A binder for this site on the DksA C4-type domain-containing protein from Actinomycetota has a mixed chemical problem to solve. Basic side chains, acidic side chains, aromatic rings and exposed backbone all lie close together, so the binder must cover nonpolar surface while offering partners to the polar groups around it. Every structure and binding effect described here comes from computation, not from measurement.

The target sequence is: MDDPFDHIRARFSRLYEPYISIGKGWYPLLLELDAELTTIDPDLRYAQIKEKWGELRVYTTSDIDVVRAAIHRAEAKSRITCESCGAAGSMCKRGSWYRTLCESCAAESNYVPHQAR

The starting design, a 71-residue minibinder, is: MSKKQIEFLKEVFGTPEGKALLEEVADGGRHAIRAAKKRVRAESGNKRFIEALDVINVELQFFLFDKIDPQ

Here is the predicted structure of the unmutated complex.
Amino acid sequence: MDDPFDHIRARFSRLYEPYISIGKGWYPLLLELDAELTTIDPDLRYAQIKEKWGELRVYTTSDIDVVRAAIHRAEAKSRITCESCGAAGSMCKRGSWYRTLCESCAAESNYVPHQAR
Amino acid sequence: MSKKQIEFLKEVFGTPEGKALLEEVADGGRHAIRAAKKRVRAESGNKRFIEALDVINVELQFFLFDKIDPQ
């Protein structure tokens, strides 16, 4: 496993596998979120971190509204950040698969721009 | 949920105290869970109750935001 998330995996709840499934373009976004959450709620544990429908999804044990707001901002930022390379991106589609990608990454993987409902 | 999570919840919520806790949160969702965790921390600090409520909260989030209402 060749990502910068050892410390994030160490913060997972003991009841959840440390599942992190996102592209490299979102690595800085997740690292920035983790740093912010550490300040807000150092006792926070992760349950799952993944991409779903072209968006970052972060699930934690926290019940604090400030934590939820921070996660929501990171998820909103993921909707405009290419998951593959980190450049400005937008929702793209290939068949029934959704990803947020910049134009060049979308072209390389046969995704086309898509307007979300 | 994994088998490990299910067995853990059965151990916690199967006791009389655990059943009362489960009933406290059953009708109120996230807000009831938050209130219950705050009360448990203040009264006993029982970590197994907190962990069980955390699993319920996470699974509710999965259901609401991953399976029924994706955004």

The binder's third helix supplies most of the starting contacts. It runs from a target loop carrying Arg14, Leu15 and Tyr16 across strands carrying Ala47, Gln48, Lys50 and Tyr59. The binder's first helix touches the same loop, while its second presents Arg34 and Lys37 to the target's acidic Asp65 and Asp63. Each step makes one mutation in the baseline, meaning the best design so far.

## Step 1: Position 51

What happens when E51Y puts an aromatic ring in place of an acid on the binder's third helix? The modelled interaction gets weaker. In the baseline, binder Glu51 forms a salt bridge with target Arg14, a pairing that neutral tyrosine cannot make. The mutant cannot be placed on the target with confidence, so its contacts are unknown, although the lost charge is a plausible cause. Glu51 stays.

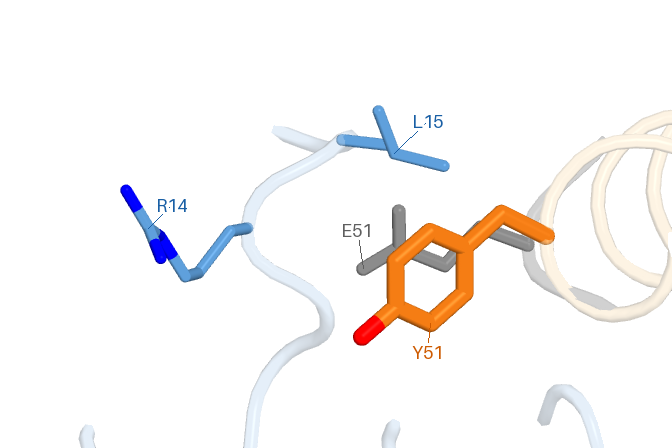
E51Y is shown near target Arg14 and Leu15, with the old side chain in gray, the new one in orange and target residues in blue. Dashes in these pictures mark polar contacts in a single prediction; only those that persist from model to model count as bonds in the text.

## Step 2: Position 66

How does D66E, which lengthens an acid near the end of the third helix by one methylene group, compare? It is superior by the computed score. Binder Asp66 has a salt bridge with target Lys50 and a hydrogen bond to target Tyr59. Glu66 keeps both, and it also pairs with target Lys52 and rests against that side chain.

The extra reach probably lets one carboxylate serve two lysines. Elsewhere, binder Phe62 loses contact with target Tyr16, and the backbone of binder Phe65 loses a hydrogen bond to target Arg57. D66E joins the baseline.

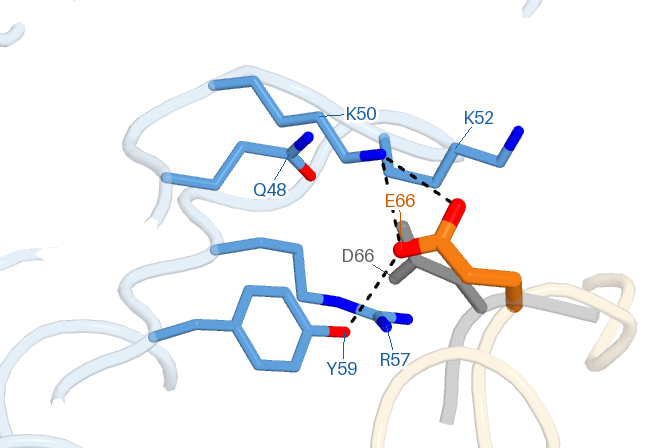
D66E is shown with target Gln48, Lys50, Lys52, Arg57 and Tyr59.

## Step 3: Position 26

What does A26Y, a small side chain exchanged for a large one on the second helix, do? The design comes out inferior in the prediction. Neither Ala26 nor Tyr26 holds a steady contact with the target, so the ring adds bulk without finding a partner. Binder Glu66 gains some packing against target Tyr59, but the contacts do not explain the decline. The baseline keeps Ala26.

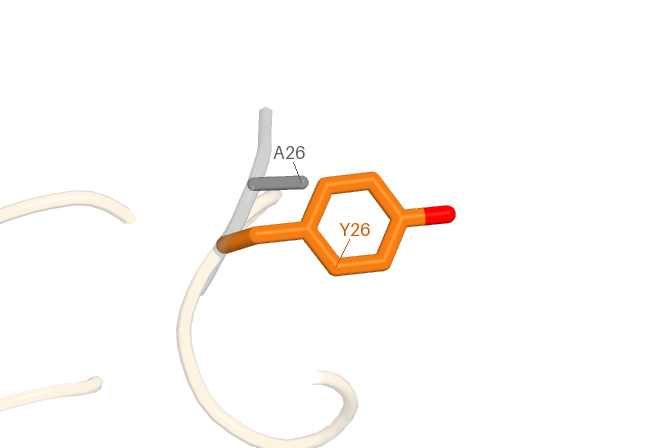
A26Y is shown with no target residue close enough to be drawn.

## Step 4: Valine at position 66

How does the binder respond to E66V, which swaps the acid for a branched hydrocarbon? Its modelled interaction weakens. Val66 makes no lasting contact, giving up the salt bridges to target Lys50 and Lys52 and the hydrogen bond to target Tyr59. Valine is short and has no polar group to offer any of them. A new contact between binder Gln71 and target Trp53 evidently does not compensate, and Glu66 is retained.

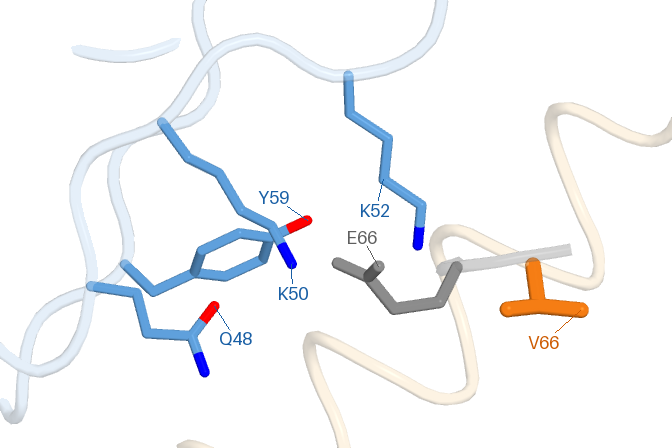
E66V is shown with target Gln48, Lys50, Lys52 and Tyr59.

## Step 5: Lysine at position 66

What if E66K supplies a long side chain of the opposite charge? By the computed score, this design is inferior to the baseline. Lys66 has none of the glutamate's contacts, and binder Asp69 also loses its packing against target Trp53. Lysine has ample reach, but it brings a positive charge toward two target lysines, where repulsion is likely. Length alone seems insufficient, and the mutation is dropped.

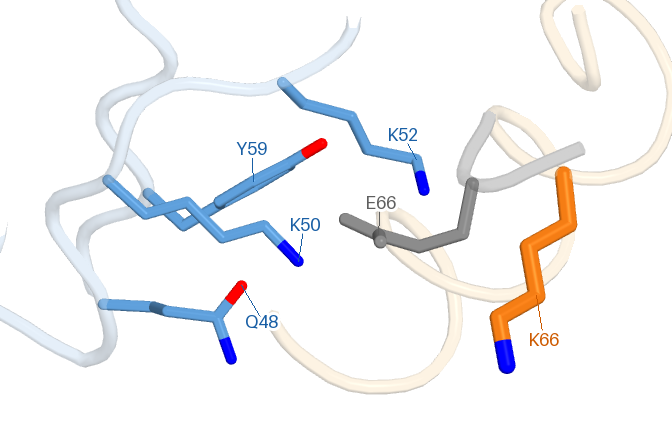
E66K is shown with target Gln48, Lys50, Lys52 and Tyr59.

## Step 6: Position 54

What follows from D54Y, which places a ring on the third helix facing the target? The modelled interaction gets much weaker. Binder Asp54 sits against Thr61 in a target loop, and with tyrosine there, no reliable bound arrangement emerges. The ring may be too large for the space, though this one mutation cannot separate crowding from the loss of charge. Asp54 remains.

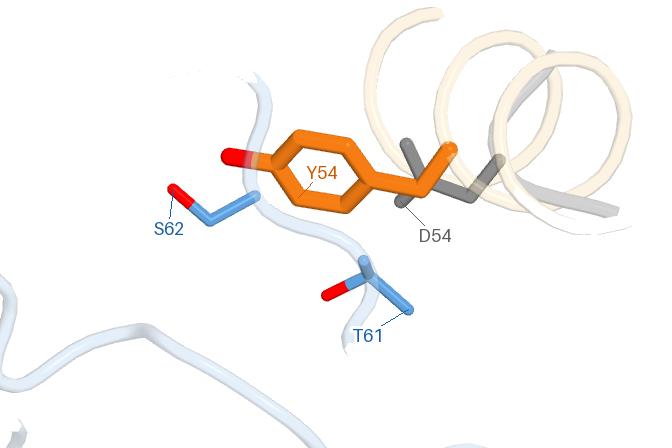
D54Y is shown with target Thr61 and Ser62.

## Step 7: Aspartate at position 51

What is the effect of E51D, which keeps the charge and shortens the side chain? Predicted binding is weaker. Asp51 still forms the salt bridge with target Arg14, but binder Lys4 loses a hydrogen bond to that arginine's backbone. Binder Arg48 also ceases to lie near Arg14, which should if anything ease repulsion.

One reading is that the shorter acid holds its partner only through a less favorable local arrangement. Together with E51Y, this suggests that both charge and length matter here, and the baseline keeps Glu51.

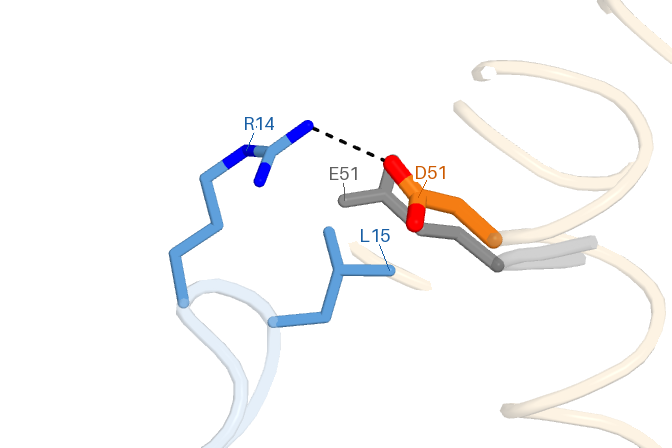
E51D is shown with target Arg14 and Leu15.

## Step 8: Alanine at position 66

How does the design fare when E66A trims the side chain to a methyl group? The modelled interaction is weaker than the baseline's. Ala66 no longer engages target Lys50, Lys52 or Tyr59, although binder Phe65 gains packing against target Arg57. Alanine suits a helix and is unlikely to clash or repel, so the missing glutamate contacts are the simplest explanation. Glu66 stays, having outperformed a shorter acid, a base and two nonpolar residues in the predictions.

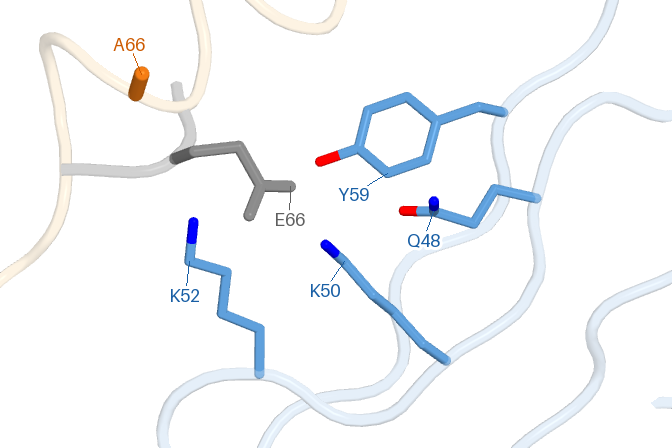
E66A is shown with target Gln48, Lys50, Lys52 and Tyr59.

## Step 9: Position 58

What does V58A, which shrinks a nonpolar residue in the middle of the third helix, change? The computed score is about the same. Binder Val58 lies against target Tyr16 and Ala47, whereas Ala58 reaches only Tyr16.

The polar contacts also shift. Binder Arg34 moves its salt bridge from target Asp65 to Asp63, and binder Lys37 lets go of target Asp63 and the Thr61 backbone. Binder Gln61 gains a hydrogen bond to the backbone of target Ser62. These gains and losses may roughly cancel, and Val58 is kept.

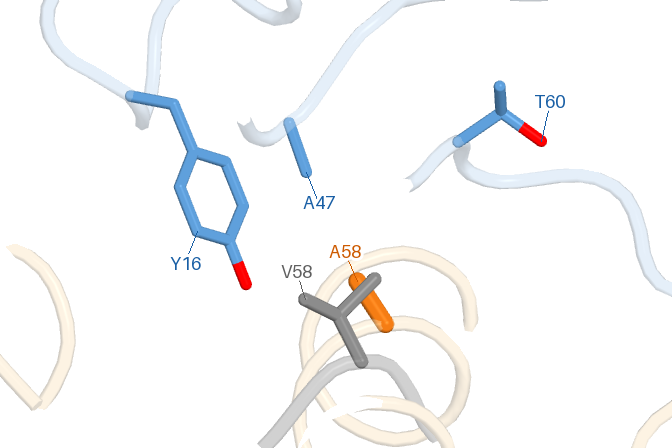
V58A is shown with target Tyr16, Ala47 and Thr60.

## Step 10: Position 69

What comes of D69W, which puts a large aromatic group in the loop after the third helix? The modelled interaction is essentially unchanged. Binder Asp69 touches target Trp53, and Trp69 touches both Trp53 and Met91. These are chemically suitable neighbors for an indole ring, but extra contact from a possibly mobile tail may be worth little. The baseline retains Asp69.

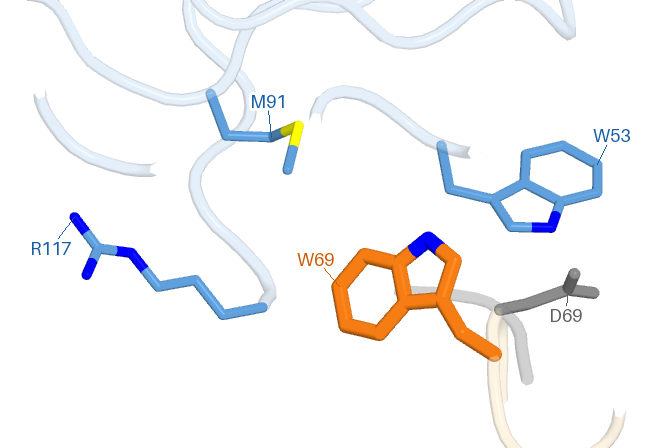
D69W is shown with target Trp53, Met91 and Arg117.

## Step 11: Position 5

How does Q5R, which adds a positive charge to the first helix, affect the design? It leaves predicted binding about level. Like Gln5, binder Arg5 forms a hydrogen bond to the backbone of target Leu15 and leans on target Tyr16. Both side chains can donate a hydrogen bond to a backbone carbonyl, so they appear to do the same job. The mutation is not carried forward.

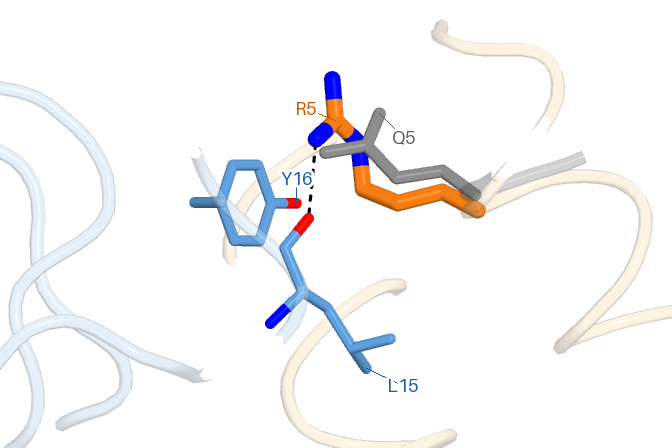
Q5R is shown with target Leu15 and Tyr16.

## Step 12: Position 31

What happens when H31R replaces a histidine on the second helix with arginine? The modelled interaction gets stronger. Neither residue contacts the target steadily, and the differences appear elsewhere. Binder Glu23 gains a salt bridge with target Arg68, binder Arg30 settles against target Asp63, and binder Glu51 adds packing against target Leu15.

Meanwhile, on the first helix, Lys4 loses its hydrogen bond to the target's Arg14 backbone, and Gln5 loses its hold on target Leu15 and Tyr16. The pattern suggests a small shift in seating that favors the second helix, though how Arg31 would cause it is unclear. H31R enters the baseline.

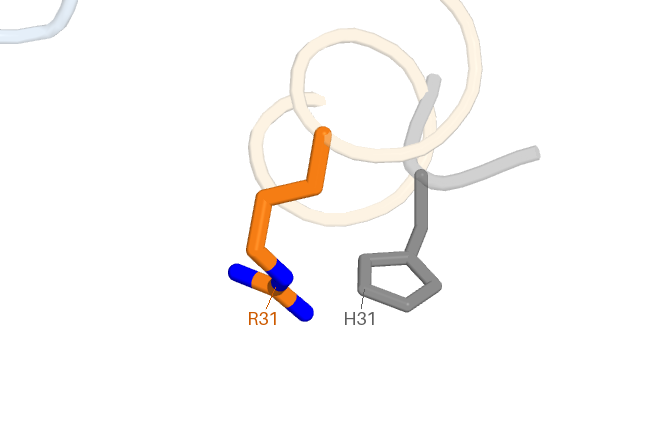
H31R is shown with no target residue near enough to be drawn.

## Step 13: Position 26 with Arg31 present

What does A26Y do in a baseline that now carries Arg31? This time the design is superior by the computed score. Binder Ala26 has no steady partner, but Tyr26 packs against Arg68 on a target helix. An aromatic face suits arginine's flat, positively charged guanidinium group.

The two backgrounds in which A26Y is tested differ only by H31R, which plausibly brings this part of the binder within reach of Arg68. A mutation's value can therefore depend on what precedes it. Tyr26 is carried forward.

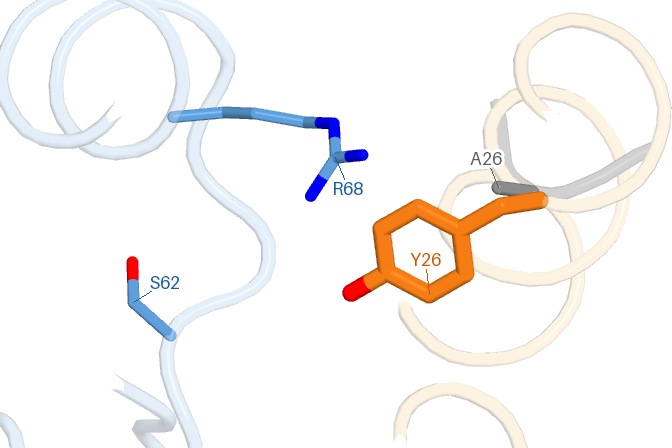
A26Y is shown with target Ser62 and Arg68.

## Step 14: Position 51 in the updated baseline

How does E51Y fare with Glu66, Arg31 and Tyr26 all in place? It is far inferior in the prediction. Binder Glu51 now both pairs with target Arg14 and packs against target Leu15, and the tyrosine mutant again lacks a trustworthy placement on the target. Although a ring can lie against an arginine, it apparently cannot stand in for this salt bridge. Glu51 is kept.

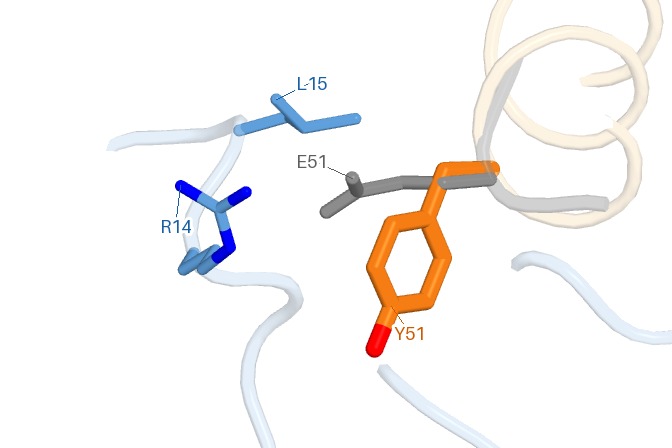
E51Y is shown in the updated baseline with target Arg14 and Leu15.

## Step 15: Position 39

What results from R39K, an exchange of one basic residue for another on the second helix? The modelled interaction strengthens. Neither Arg39 nor Lys39 has a persistent target contact, and no contacts change elsewhere, so the interface offers no explanation. An effect within the binder itself is possible but unproven. R39K becomes part of the baseline.

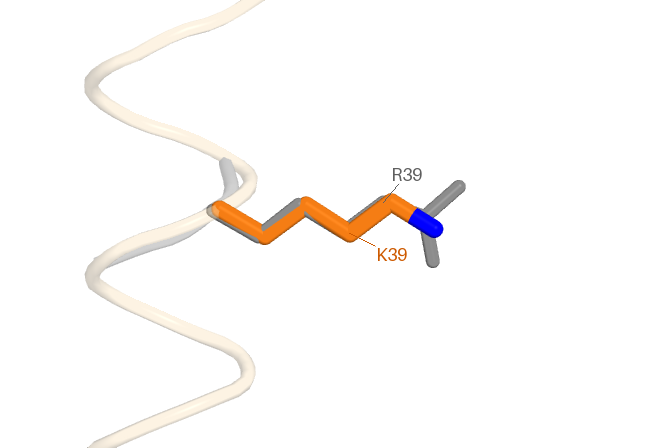
R39K is shown with no target residue close enough to be drawn.

## Step 16: Position 28

What about G28R, which gives a glycine in the second helix a long, charged side chain? The computed score hardly moves. Neither Gly28 nor Arg28 engages the target steadily, so the added charge seems to have no partner there. The baseline keeps Gly28.

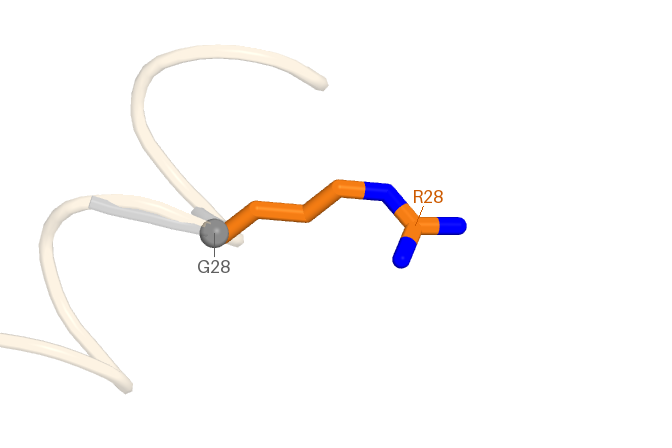
G28R is shown with no target residue near enough to be drawn.

## The resulting design

The best design overall comes from step 15 and combines D66E, H31R, A26Y and R39K. Its modelled interaction is far stronger than that of the starting design, and its interface is predicted with confidence.

Its sequence is: MSKKQIEFLKEVFGTPEGKALLEEVYDGGRRAIRAAKKKVRAESGNKRFIEALDVINVELQFFLFEKIDPQ

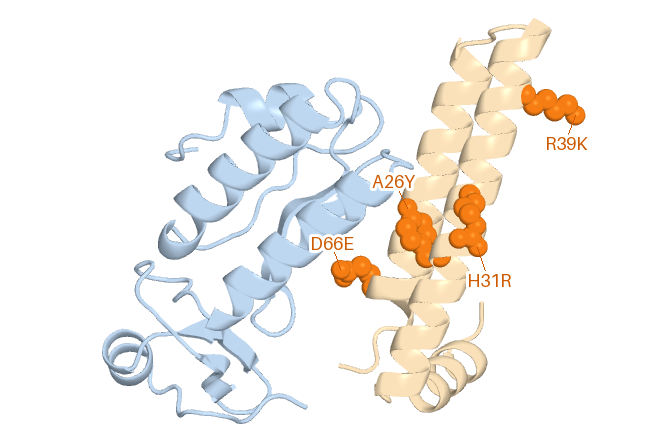
The whole final complex is shown with the target in pale blue, the binder in pale orange and the side chains that differ from the start as orange spheres.

## What this target wants

The predictions favor a glutamate toward each end of the contact stretch on the binder's third helix. Glu51 pairs with target Arg14, while Glu66 engages target Lys50, Lys52 and Tyr59. Between them, binder Val58 and Phe62 cover the patch around target Tyr16, Ala47 and Tyr59, and binder Asn57 and Gln61 form hydrogen bonds to the target backbone from Thr60 to Ser62. Position 58 tolerates alanine, and the other three are untested.

On the binder's second helix, the modelled interface has basic Arg30, Arg34 and Lys37 meeting the target's acidic Asp63 and Asp65. Target Arg68 takes an acid at binder position 23 and a ring at position 26, with the ring favored only once Arg31 is present. Arg31 and Lys39 are both preferred despite making no steady target contact.

The predictions argue against shortening or removing either glutamate, placing a positive charge at binder position 66, or putting tyrosine at binder positions 51 or 54. Tryptophan at position 69 and arginine at positions 5 or 28 bring no clear predicted benefit.